Designing a minibinder against a gelsolin-like domain

How can a helical protein cover a patch of oily side chains while satisfying the polar groups around it? That is the problem posed by this site on a gelsolin-like domain-containing protein from Neocallimastigaceae, where strands rich in methionine, leucine and aromatic residues are bordered by loops.

The target: MESVTNYNEININNPSENNELKLNFVKPKINIYNHTEIFNDTDIIYYKIMILTDSVFVWIGSELVNERNNITHLNNLAMSMKTKFSPIPIVTTLLGNTLEEISEHMSSRLSTKYFKQVYVSYNINSNNPDISVFAERSLVKFLKTIL

The starting binder, 94 residues long: MSAEEIQREEDLEFLERIYNVLARTLERFERELEELEEELRRMERRRGERGEEEREELEILREILENLSEFIRALKEVIKGIEEIIEELKRRRS

Predicted starting complex, target first:
Amino acid sequence: MESVTNYNEININNPSENNELKLNFVKPKINIYNHTEIFNDTDIIYYKIMILTDSVFVWIGSELVNERNNITHLNNLAMSMKTKFSPIPIVTTLLGNTLEEISEHMSSRLSTKYFKQVYVSYNINSNNPDISVFAERSLVKFLKTIL
Amino acid sequence: MSAEEIQREEDLEFLERIYNVLARTLERFERELEELEEELRRMERRRGERGEEEREELEILREILENLSEFIRALKEVIKGIEEIIEELKRRRS
């Protein structure tokens, strides 16, 4: 089940307000997406995604279906971008002692795929090693609908 | 509070945490850039006194410095974009 917040819709049901607004200012586009997937009926995977001009931010977290703690932690953050000196993205850790290499490797793969600066914070704590593969595959599927 | 208002407050909290991380990172990168620039100046003063190995080291340092400069420029643009979004979400709060 997907959940998407769209900050950029104009309220068409109030046309007099829309007419006056066009004369004043251009509002910044806000591309923040909150997306959800379910893994094996056991884990709920949450995505918080922000799209900027040349950048994508992705936060990924999870909780068990029967243990809803609803806590959003930012414990790690990795960044990848291409430079003119390397065909492979340069990867760096911006925050924390991560779940080791997952945030870094995911950011590198996504930066290569989309030719963008990519920031990833991966925060899934699970004993099942397949969840990270599922999480990235589901993320890529969702990103195709918004990039 | 409506669901839309709750989501806006959660997004704001998330963005402010990202902003703080990026701002600290920018400070770190700017210090590293200053250190590399000073090292570059030291090596450039010596290059006429040393041979081929110093020329190669100098070129490597220049590439590192240029990569870091690109990161800093990109990071500044992202921080500015996030600030604009945070300000807009706060404006919509009132």

All structures and outcomes here are computed predictions, not measurements. Each candidate applies swaps to the best design so far and is compared with it. Residues belong to the binder unless called the target's.

Problem: What does E57->R + A74->L + E84->G do? A74 rests on target M81, while neither glutamate has a steady contact.

Solution: It is predicted to be severely damaging, and no reliable binding arrangement emerges. Leucine may be too large for position 74, though glycine could also weaken the helix.

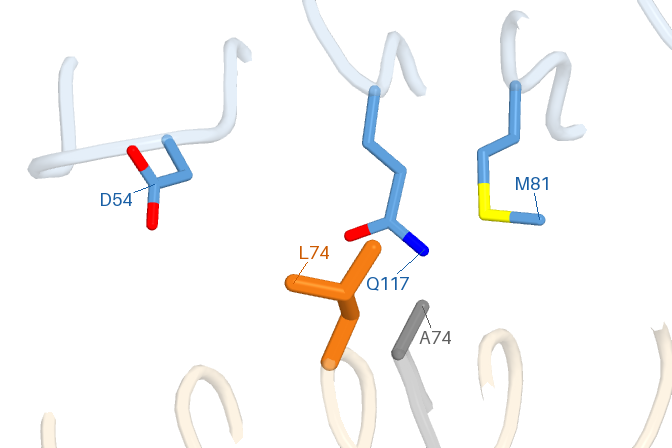
A74->L near target D54, M81 and Q117, with the old side chain gray, the new one orange and target residues blue. Only one of the repeated predictions is pictured each time, with dashes for its possible hydrogen bonds; the discussion ignores those that don't recur across predictions.

Problem: How does Q7->N + R17->H + F29->H fare? Q7 touches target T5, R17 hydrogen-bonds to the backbone of target T72, and F29 grazes target T92 and L94.

Solution: The candidate is predicted to be damaging. N7 and H29 make no lasting contact, and H17 lies against target L74 without the hydrogen bond. V78 and I82 also leave target F57, suggesting a looser fit.

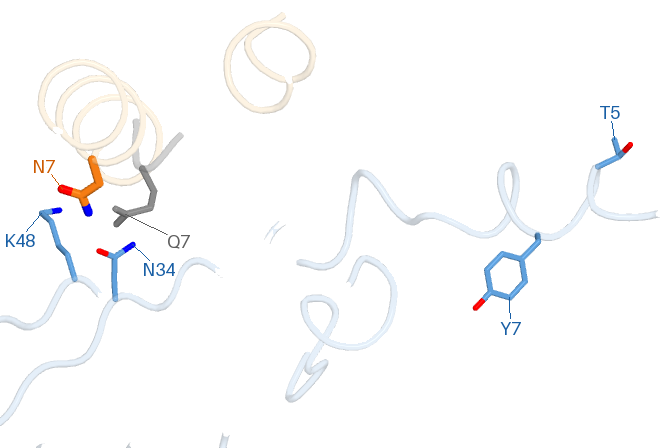
Q7->N with target T5, Y7, N34 and K48.

Problem: What about R8->F + I18->T + E63->R + I82->V? I18 and I82 share target F57, and I82 also meets target M50. R8 brushes target Y7, and E63 touches target F85.

Solution: This is predicted to be very damaging. F8 settles on target Y7 and T18 stays on target F57, but V82 keeps only target M50 and R63 loses contact. Smaller or more polar side chains probably cover the oily center less well.

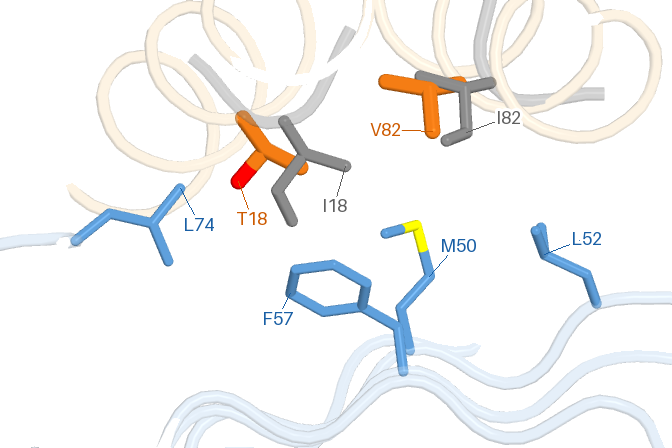
I82->V + I18->T with target M50, L52, F57 and L74.

Problem: Does D11->N matter on its own? D11 hydrogen-bonds to target Y7 and N34 and touches target I32.

Solution: It is predicted to be strongly damaging. N11 still touches target I32 but loses both hydrogen bonds. The two side chains are similar in size, so the site likely needs aspartate's charged pair of acceptor oxygens.

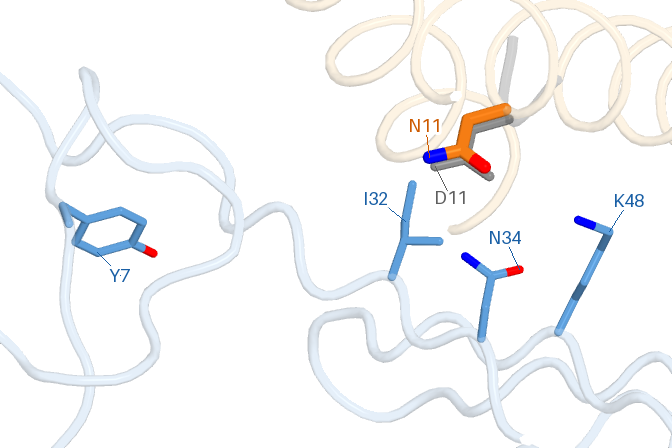
D11->N with target Y7, I32, N34 and K48.

Problem: What follows from R17->P + E66->R + E88->V? R17 bonds to the target's backbone, E66 pairs with target K84 and touches target F85, and E88 lies on target P28 and I30.

Solution: The set is predicted to be highly damaging. The binder shifts, P17 only skims target L74, R66 has no steady partner and V88 moves to target I10. Proline within a helix is a plausible culprit, since it breaks backbone hydrogen bonding.

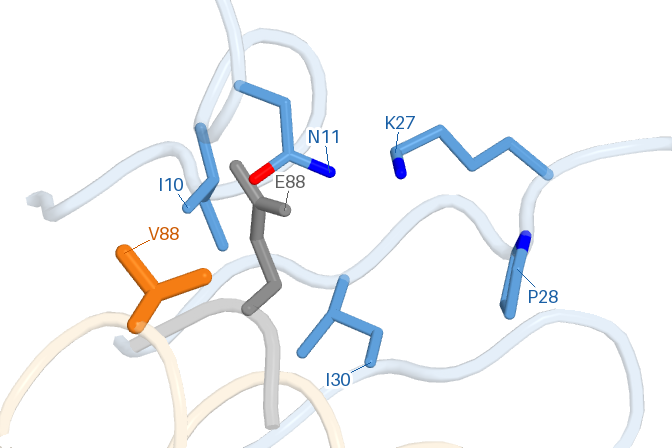
E88->V with target I10, N11, K27, P28 and I30.

Problem: Consider R17->I + E88->D + R92->Q. R17 and R92 bond to the backbone of target T72 and Y7, respectively, and E88 covers target P28 and I30. What happens?

Solution: The change is predicted to be damaging. I17 hardly reaches target L74, and D88 and Q92 lose their contacts. Isoleucine's side chain cannot hydrogen-bond, and the other two may be too short.

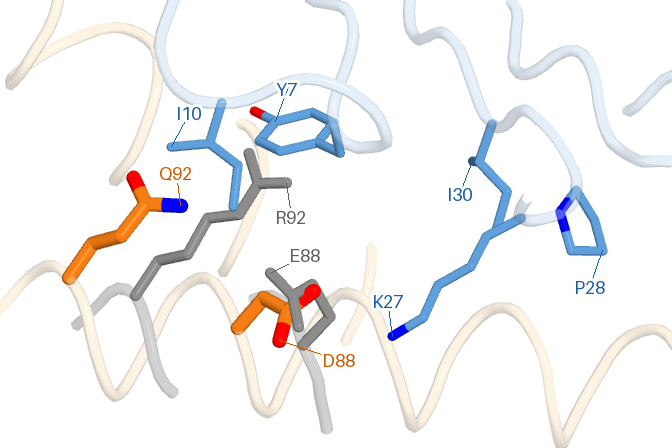
E88->D + R92->Q with target Y7, I10, K27, P28 and I30.

Problem: How does F29->E + E63->A + L89->Q compare? F29 grazes target T92 and L94, E63 touches target F85, and L89 sits against target Y7 and I30.

Solution: It is predicted to be damaging. E29 and A63 have no steady contact, and Q89 merely brushes target Y7. A polar amide is probably a poor substitute for leucine on this hydrophobic patch.

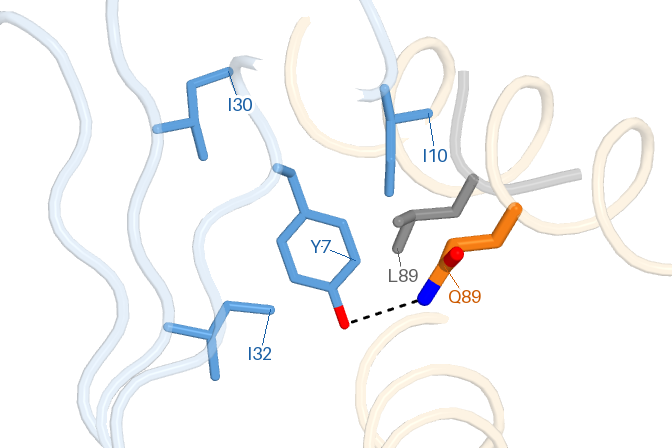
L89->Q with target Y7, I10, I30 and I32.

Problem: What does E13->D + F14->W + T25->S bring? E13 has no regular partner, F14 lies on target K48 and W59, and T25 grazes target L94.

Solution: The candidate is predicted to be advantageous and becomes the best design so far. W14 keeps both contacts and adds target M50, S25 hydrogen-bonds to the backbone of target L94, and D13 stays free. The broader ring, the new bond or both may help.

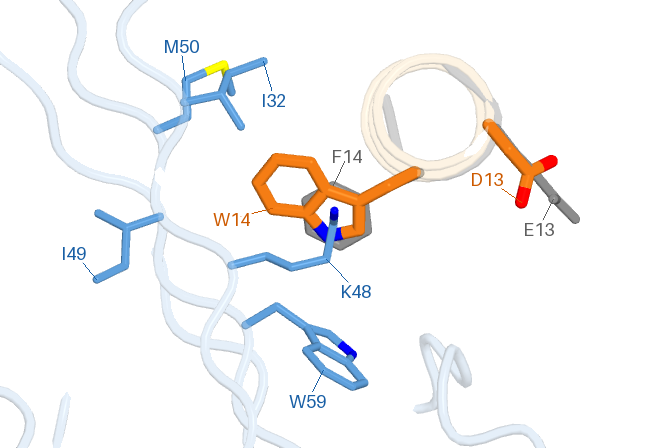
F14->W + E13->D with target I32, K48, I49, M50 and W59.

Problem: What about W14->M + R17->T + F71->Y + I85->L? W14 spans target K48, M50 and W59, and R17 bonds to target T72. F71 meets target M81 and T92, while I85 meets target I30.

Solution: Together they are predicted to be damaging. M14 trades target M50 for T72, and T17 touches target L74 without a hydrogen bond. Y71 meets target M79, M81 and I90, and L85 adds target L52. These gains apparently cannot offset the lost ring and bond.

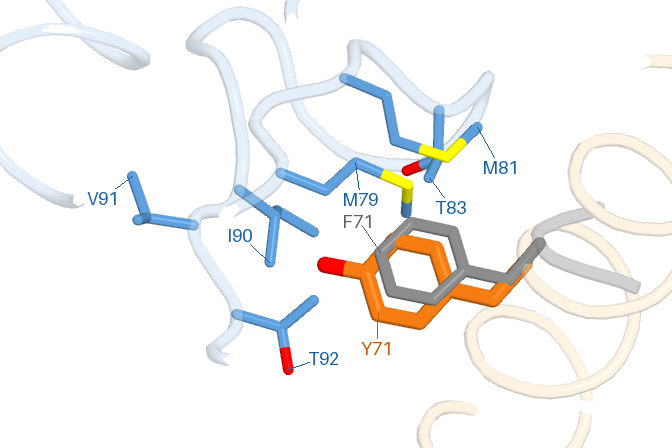
F71->Y with target M79, M81, T83, I90, V91 and T92.

Problem: How does L15->F + S25->A + F29->G fare? L15 nestles against target I32 and M50. S25 and F29 both touch target L94, with S25 bonding to its backbone.

Solution: This is predicted to be very damaging. The binder shifts, F15 and W14 lose target M50, and D11 loses its bond to target N34. A25 cannot keep serine's bond, and G29 makes no contact. The ring at 15 may crowd its neighbors.

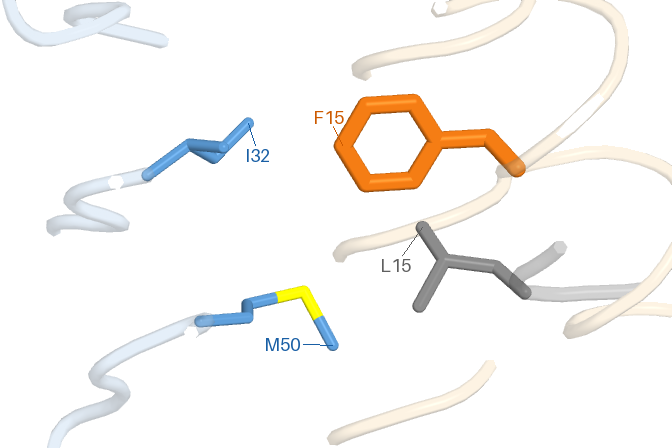
L15->F with target I32 and M50.

Problem: What comes of D11->N + E63->P + E70->M + R92->E? D11 now forms a salt bridge with target K48 besides its two hydrogen bonds. E63 touches target F85, E70 skims target M81 through K84, and R92 bonds to target Y7.

Solution: The combination is predicted to be damaging. M70 lies on target M81, T83 and F85, and E92 pairs with target K27, but P63 loses contact. N11 keeps just one hydrogen bond, to target K48, which likely contributes.

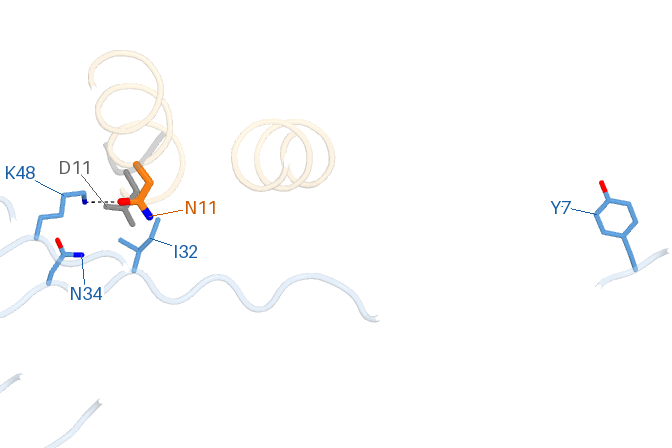
D11->N with target Y7, I32, N34 and K48.

Problem: What does L22->W + A74->L + I82->M do? L22 meets target F57 and Y119, A74 meets target M81, and I82 meets target M50 and F57.

Solution: It is predicted to be severely damaging, with no dependable placement of the binder. Both candidates carrying A74->L end this way, hinting at a tight space, although tryptophan could also overfill the center.

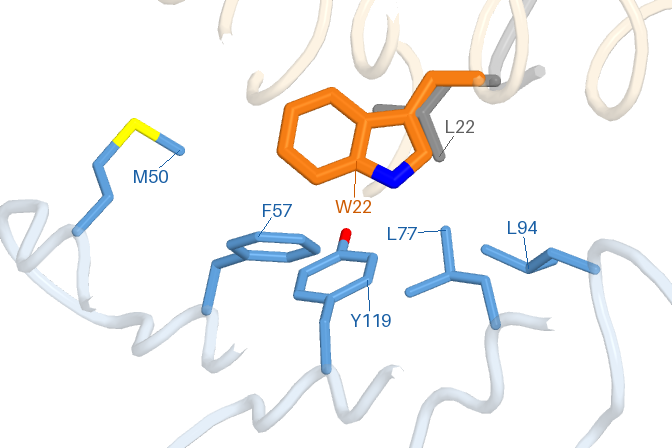
L22->W with target M50, F57, L77, L94 and Y119.

Problem: How does R17->Q + F29->Q + E63->I + E66->R compare? R17 bonds to the backbone of target T72, F29 rests on target L94, and both glutamates touch target F85.

Solution: The set is predicted to be advantageous and is carried forward. Q17 bonds to the backbone of both target T72 and L74, a plausible source of the gain, since glutamine can donate and accept. R66 stays on target F85, I63 only brushes it, Q29 loses contact and S25 loses its hydrogen bond.

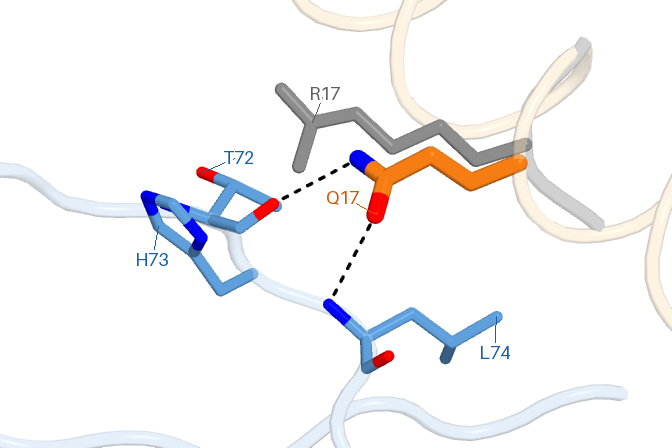
R17->Q with target T72, H73 and L74.

Problem: What does F71->L do alone? F71 now touches target M79, M81, T92 and L94.

Solution: It is predicted to be advantageous and is kept. L71 retains only target M79 and T92, while N67 gains a hydrogen bond to target S86. The smaller side chain may let the helix seat better.

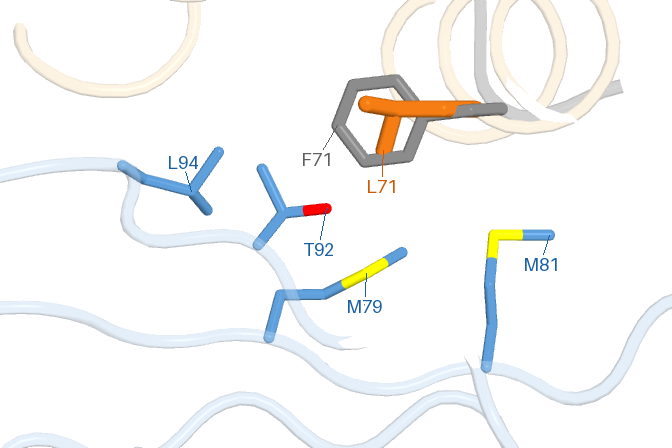
F71->L with target M79, M81, T92 and L94.

Problem: What about D11->N + I63->E + E70->Q? D11 binds target Y7, N34 and K48, I63 grazes target F85, and E70 lies on target T83 and F85.

Solution: The candidate is predicted to be damaging. Q70 keeps its contacts, but E63 has none and N67 loses its bonds to target T83 and S86. N11 again replaces a polar network with one bond to target K48, probably a large part of the cost.

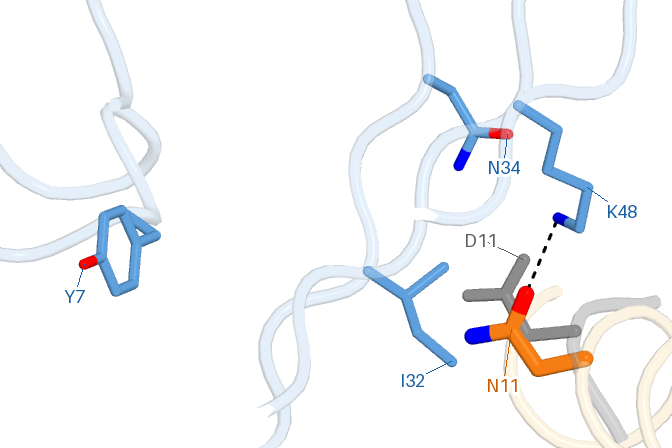
D11->N with target Y7, I32, N34 and K48.

The best design overall carries E13->D + F14->W + R17->Q + T25->S + F29->Q + E63->I + E66->R + F71->L. It is predicted to be far better than the start, with a confidently modelled interface.

Its sequence: MSAEEIQREEDLDWLEQIYNVLARSLERQERELEELEEELRRMERRRGERGEEEREELEILRIILRNLSELIRALKEVIKGIEEIIEELKRRRS

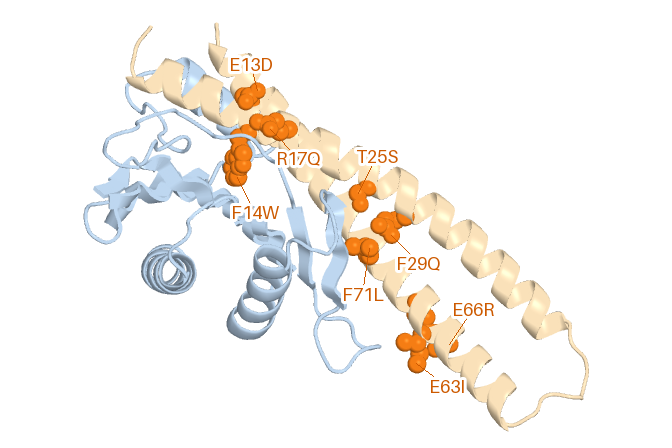
The final complex, with the target pale blue, the binder pale orange and side chains that differ from the start as orange spheres.

What does this target want from a binder? The predictions favor a closely fitted hydrophobic center: L15, I18, L22, V78 and I82 over target M50 and F57, with I85 and L89 on target I30. They favor leucine over phenylalanine at 71 and, less certainly, a broad ring at 14 and a small residue at 74.

At the rim, the clearest predicted preference is aspartate at 11, facing target Y7, N34 and K48. Hydrogen bonds from Q17, N67 and R92 and the long reach of E88 also appear useful. The predictions argue against asparagine at 11 and, from grouped swaps only, against extra bulk at 15, 22 or 74, polar residues on the oily patches, and proline or glycine within the helices.